The target was acylphosphatase from Thermodesulfobium.

Target sequence: MTLYAKVIGKVQGVYFRAFTQKIARELDLRGTVRNLSDGSVEVVAVGEEEKINKLIKELKKGSPGSKVIDIEIKKDKHDLDFEDFKIVY

Starting minibinder: MSERLRKIIEEDAKNYAKIYGMSTEEMKKLLEEVAGKREDELLEIFDEYPPDEALEILLEKGWLKVN

Computed backbone of the complex, before any changes:
């Protein structure tokens, strides 16, 4: 399963990408996280649906100092091919 | 290690440690190990980037190894 999430709020400049990578790796998820020009954070995560749902729960909590206002979520049963979970620019 | 870099490390280790659930002193030691090998490069990164982006650069380069 592939998660496409757009995290909206005070989520840039607050270690959100490092937080996301740490959690995704703990959950054995692959994919990417990056800052978007509109101030949001994009998360793409691939793995088991149970682990993706746990990631979403942690993203809603957010990193220390963040404030997550909303998350736009799209799930796809097609698995994208990633070997690791990376911060991209 | 320069005094300037030492001050930056003391300050940033606090926030970095919170992300990884480790003590500030454990993170400070990891950053000091990076500085021991790459002092000028580390200082340049801290001068050019805000602290959260600097963390990401250190992780991407494989210089800061967290579990």
């Amino acid at each position: 399963m592939t998660l496409y999430a757009k995290v909206i709020g005070k989520v840039q400049g607050v270690y959100f990408r490092a937080f996301t990578q740490k959690i995704a790796r703990e959950l054995d998820l692959r994919g990417t996280v990056r800052n978007l020009s509109d101030g949001s954070v994009e998360v793409v995560a691939v793995g088991e649906e149970e682990k993706i749902n746990k990631l979403i729960k942690e993203l809603k909590k957010g990193s220390p100092g963040s404030k997550v206002i909303d998350i736009e979520i799209k799930k796809d049963k097609h698995d994208l091919d990633f070997e690791d979970f990376k911060i991209v620019y | 290690m320069s005094e300037r870099l030492r001050k930056i490390i003391e300050e940033d280790a606090k926030n970095y440690a919170k992300i990884y659930g480790m003590s500030t002193e454990e993170m400070k030691k990891l950053l000091e190990e990076v500085a021991g090998k790459r002092e000028d490069e580390l200082l340049e990164i801290f001068d050019e980037y805000p602290p959260d982006e600097a963390l990401e650069i250190l992780l991407e380069k494989g210089w800061l190894k967290v579990n």

Every effect reported here was computed from a predicted structure, and nothing was measured.

The way I see it, the first mutant, Glu53→Gln with Leu55→Tyr, was a large predicted loss for binding against the starting design, which served as the template. In the binder's fourth helix, Leu55 had rested against target Tyr15, while Glu53 only grazed target Arg17. The mutant could not be placed reliably on the target. I suspect tyrosine was too bulky, but the edits were not separated.

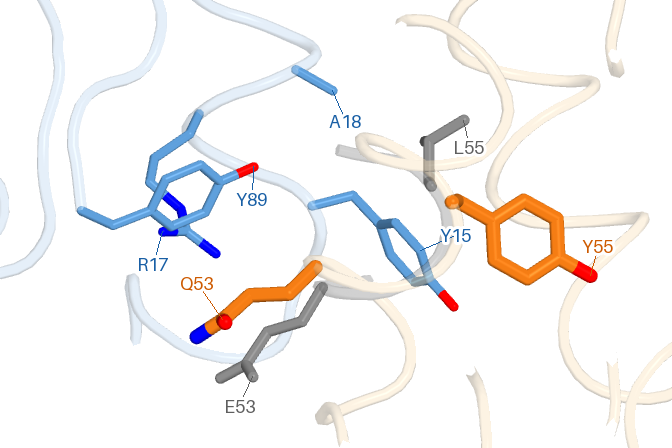
Glu53→Gln and Leu55→Tyr near target Tyr15 and Arg17, with old side chains gray, new ones orange and target residues blue. In every panel, a dashed line is a polar contact in that particular model; only those that persist from model to model count as bonds in the text.

Mutant Asp52→Tyr gave a large predicted affinity loss. Binder Asp52, also in the fourth helix, had hydrogen-bonded to the backbone of target Gly13 and lain against Gly13 and Tyr15. No dependable binding mode emerged with tyrosine, plausibly because a big neutral ring is a poor substitute for a carboxylate beside that loop.

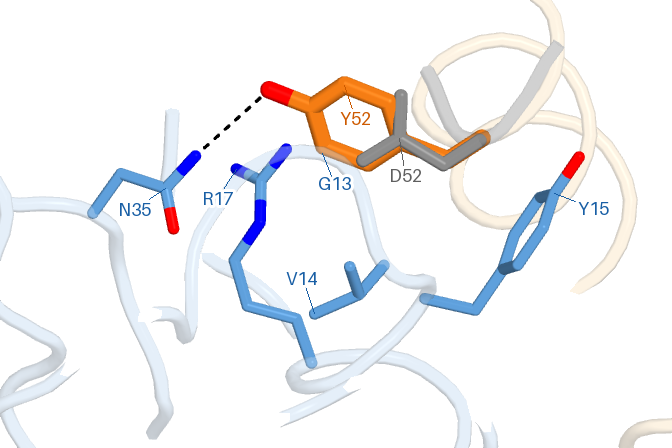
Asp52→Tyr beside target Gly13, Val14, Tyr15 and Arg17.

I checked Tyr20→Pro in silico, and it looked like a major downgrade. Tyr20, in the binder's first helix, had leaned on target Lys22, whereas the mutant's placement was uncertain. Proline removes the ring and can disrupt a helix, and either could have mattered.

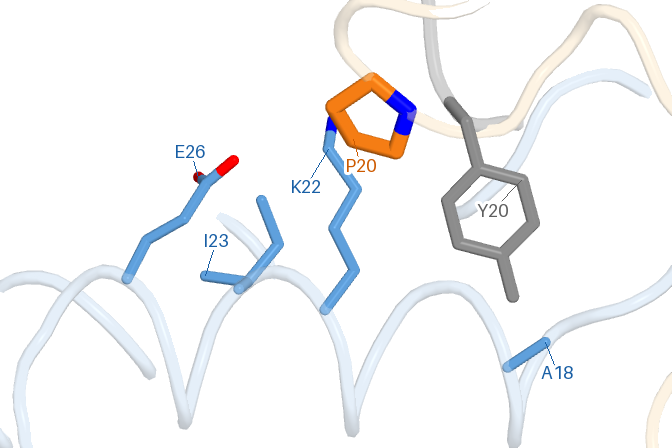
Tyr20→Pro laid onto the template's pose, near target Ala18 and Lys22.

Once Glu56→Asp and Glu60→Trp were introduced in the fourth helix, predicted binding was neither tighter nor weaker, so the template stayed. Like the glutamate, binder Asp56 formed a salt bridge to target Arg17 and touched Ile87, but its hydrogen bond to target Tyr89 gave way to simple packing. Binder position 60 went from no steady contact to brushing target Ile87. Meanwhile, binder Asp52 traded its bond to target Gly13 for bonds to the Val14 and Tyr15 backbone and a salt bridge to Arg17, perhaps compensating.

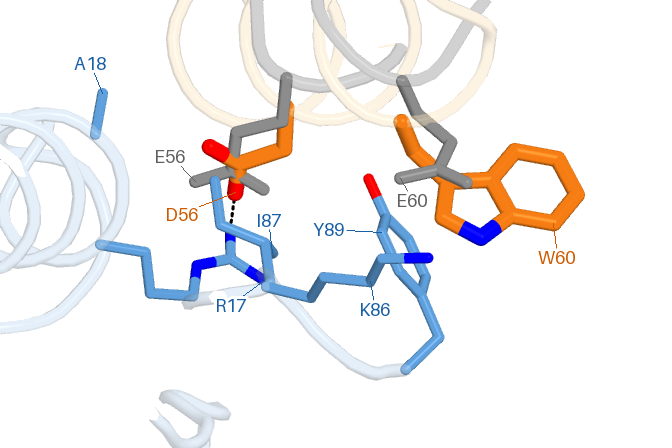
Glu56→Asp and Glu60→Trp with target Arg17, Lys86, Ile87 and Tyr89.

As I read it, Asp52→Ala was a heavy loss for predicted binding. Alanine has no side-chain group to bond with target Gly13 as aspartate had, and no convincing complex formed. Since a small residue fared as badly as a large one, the missing carboxylate seemed a better explanation than crowding alone.

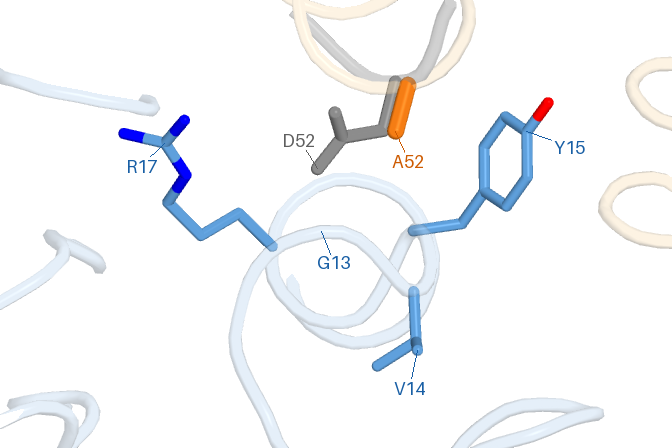
Asp52→Ala beside target Gly13, Tyr15 and Arg17.

The mutant combining Asn15→Ile and Asp52→Leu showed a steep drop in predicted affinity. Both original residues, the asparagine from the first helix, had touched target Tyr15, and their replacements could not be located with confidence. Losing the acid again could account for this, leaving the isoleucine's effect unknown.

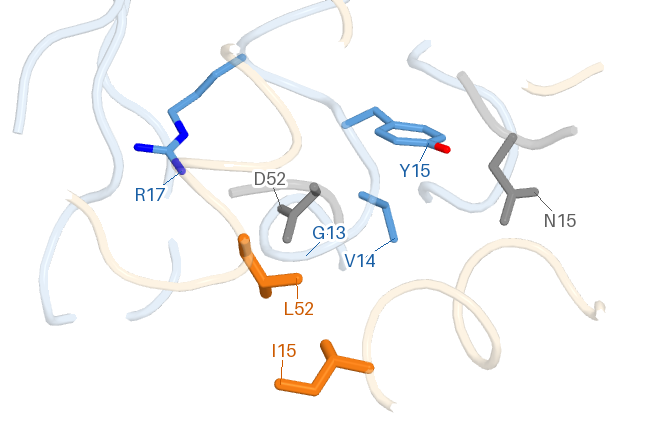
Asn15→Ile and Asp52→Leu around target Gly13, Tyr15 and Arg17.

Checked in silico, Tyr20→Phe looked like a binder upgrade, and it became the template. Binder Phe20 lay against target Lys22 just as tyrosine had, while binder Asp52 lost its hydrogen bond to target Gly13. A plain ring can suit the hydrocarbon stretch of a lysine, but these contacts did not explain the gain.

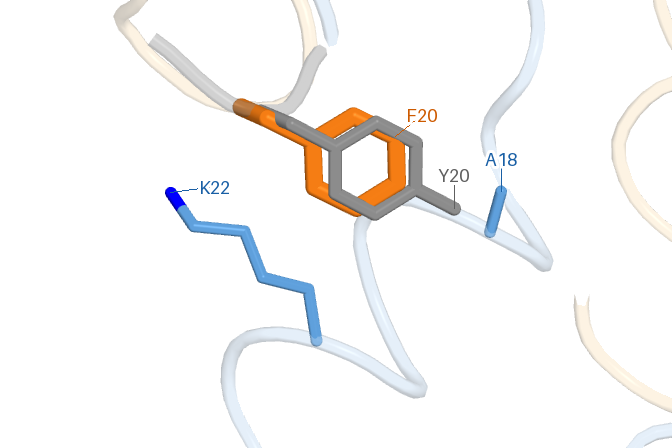
Tyr20→Phe next to target Ala18 and Lys22.

With Leu55→Asn introduced, the design was predicted to bind far more weakly. Binder Leu55 had covered target Tyr15 and Ala18, and the mutant had no trustworthy pose. A short polar amide was probably a poor match for that nonpolar patch.

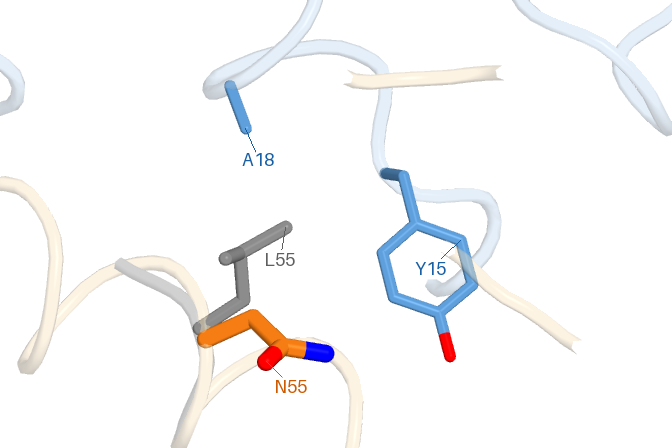
Leu55→Asn overlaid on the template's pose, with target Tyr15 and Ala18.

To my eye, Ile19→Val with Glu44→Lys was a predicted gain for binding, and both edits were carried forward. In the first helix, binder Ile19 had contacted target Tyr15, Phe19 and Pro64, with a backbone hydrogen bond to Lys22. The smaller valine settled against target Tyr15, Ala18 and Phe19. Binder position 44, in the third helix, made no lasting contact either way. Valine may have fitted better, though I could not exclude an effect of the charge reversal.

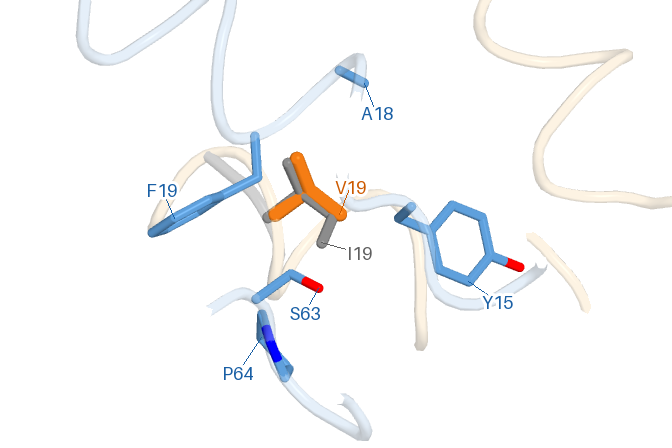
Ile19→Val among target Tyr15, Ala18, Phe19 and Pro64.

Mutant Phe20→Tyr plus Ser23→Asp came out at predicted affinity parity and was not kept. Either ring at binder position 20 met target Lys22, and binder position 23, in a loop, had no steady partner before or after. Phenylalanine's earlier advantage may have depended on context, or the second edit may have masked it.

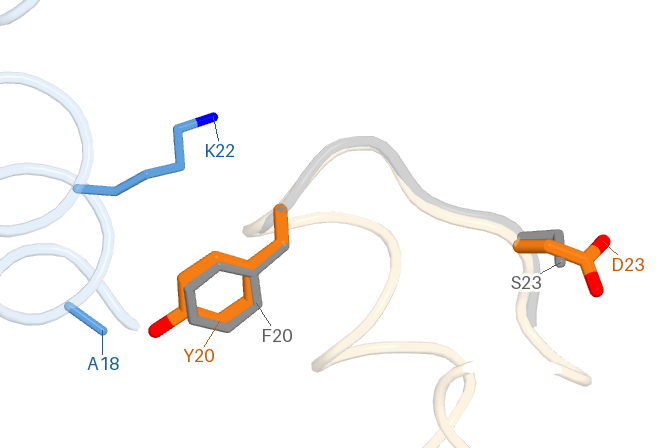
Phe20→Tyr and Ser23→Asp, shown with target Ala18 and Lys22.

I checked Tyr16→Phe in silico; it looked like a wash, and the template kept tyrosine. This residue in the binder's first helix sat against target Tyr15 with or without its hydroxyl, suggesting that the ring supplied the contact.

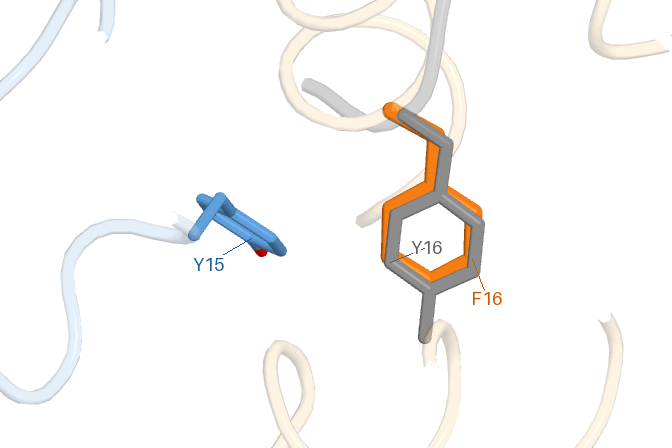
Tyr16→Phe beside target Tyr15.

Once Phe20→Ile went in, the design became a weaker binder in the prediction. Packing against target Lys22 was replaced by a backbone hydrogen bond to it, and binder Leu55 lost touch with target Ala18. The shorter, branched side chain presumably could not cover the lysine as a ring did.

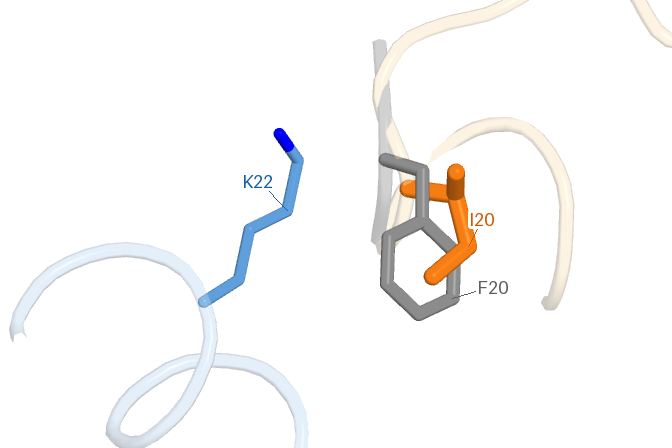
Phe20→Ile beside target Lys22.

My reading of Glu53→Asp with Leu55→Phe was a severe loss for modelled binding. Binder Glu53 had only skimmed target Arg17, whereas Leu55 had nestled against target Tyr15 and Ala18. The mutant's pose was too uncertain to interpret. This again hinted that position 55 had little room for a ring, although both aromatic substitutions came with an edit at 53.

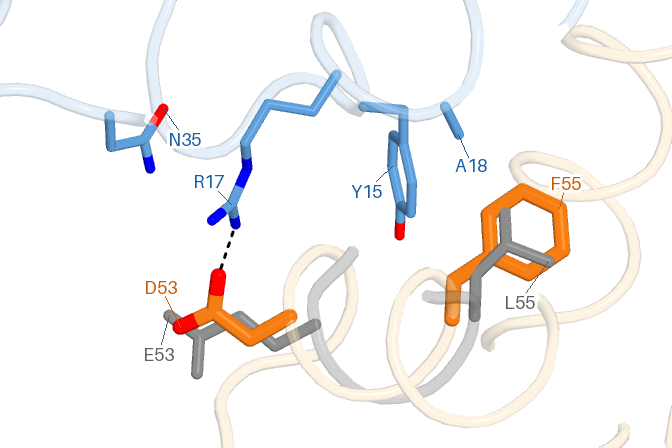
Glu53→Asp and Leu55→Phe near target Tyr15, Arg17 and Ala18.

Mutant Asp52→Glu gave a predicted affinity gain and became the template. In the preceding template, binder Asp52 merely touched target Gly13 and Tyr15. Glutamate kept those contacts, hydrogen-bonded to the backbone of both residues and formed a salt bridge with target Arg17, although binder Leu55 slipped off target Ala18. The extra methylene probably let the carboxylate reach the loop's backbone amides and the arginine together.

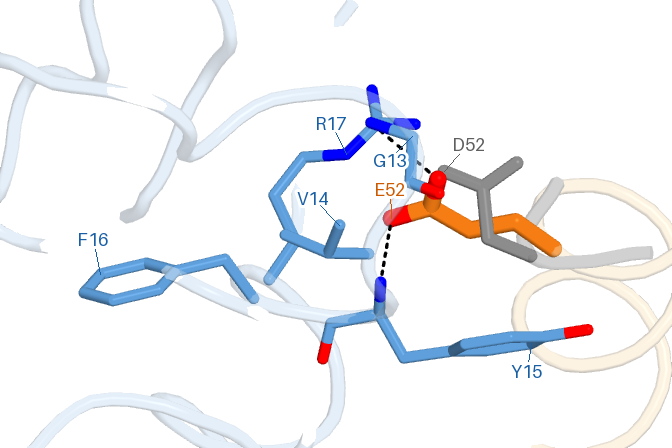
Asp52→Glu with target Gly13, Val14, Tyr15, Phe16 and Arg17.

Run in silico, Asp12→Lys with Phe46→Tyr looked like an upgrade, and both joined the template. Neither position, in the binder's first and third helices respectively, held a target contact before or after. Elsewhere, binder Glu52 gained a hydrogen bond to the backbone of target Phe16, and binder Phe20 and Leu55 picked up target Ala18. Losses included the contacts of binder Asn15 with target Tyr15 and binder Val19 with target Ala18. The benefit was presumably indirect, and I could not assign it to either edit.

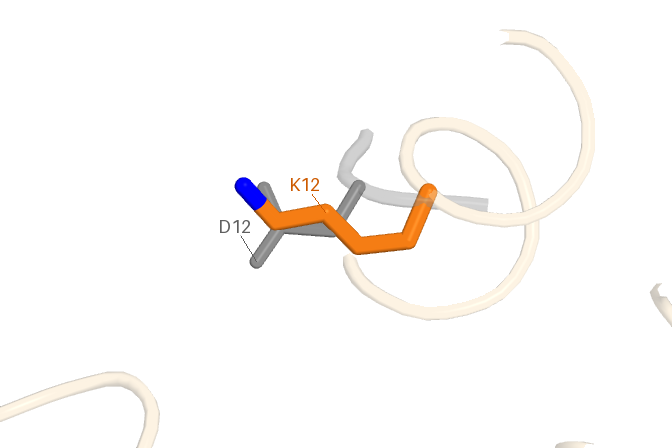
Asp12→Lys, with no target residue near enough to be drawn.

After Glu56→Asn was introduced, the binder was predicted to be neither tighter nor weaker, and the template stood. The neutral amide still touched target Ile87 but gave up the salt bridge to Arg17 and the hydrogen bond to Tyr89. Binder Glu53 took over both interactions, which likely cushioned the change.

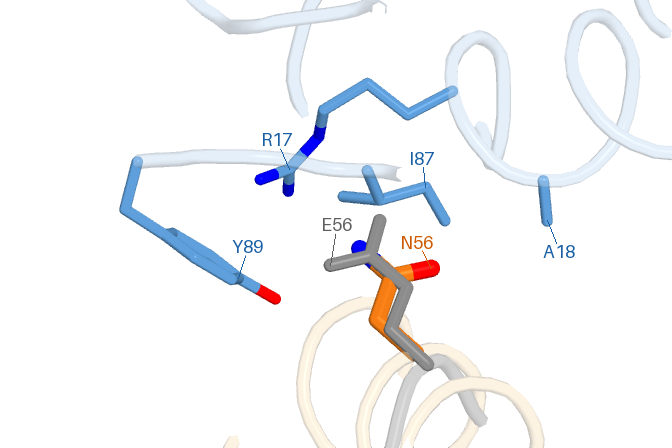
Glu56→Asn near target Arg17, Ile87 and Tyr89.

The best design carried Asp12→Lys, Ile19→Val, Tyr20→Phe, Glu44→Lys, Phe46→Tyr and Asp52→Glu. It had a confidently modelled interface and was predicted to bind far better than the start.

Final sequence: MSERLRKIIEEKAKNYAKVFGMSTEEMKKLLEEVAGKREDELLKIYDEYPPEEALEILLEKGWLKVN

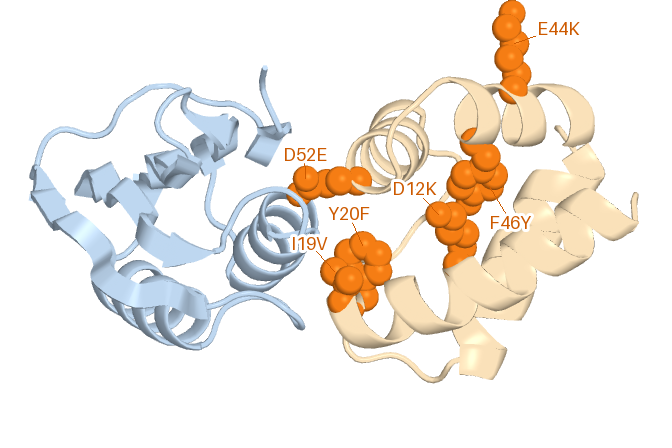
The final complex, with the target pale blue, the binder pale orange and side chains that differ from the start as orange spheres.

For this target, the predictions favored an acid at binder position 52, preferably glutamate, to engage the backbone of target Gly13, Tyr15 and Phe16 and the charge of Arg17. They also favored nonpolar packing around target Tyr15, supplied by binder Leu55, a ring at 16 and a compact aliphatic residue at 19, though valine was only tested alongside another edit. Binder position 20 did best with an aromatic ring against target Lys22, phenylalanine being at least as good as tyrosine. Binder position 56 was more forgiving, apparently because nearby acids could also serve target Arg17.

The things to avoid were a neutral residue at binder position 52, proline or isoleucine at 20, and a small polar residue or, less certainly, an aromatic one at 55.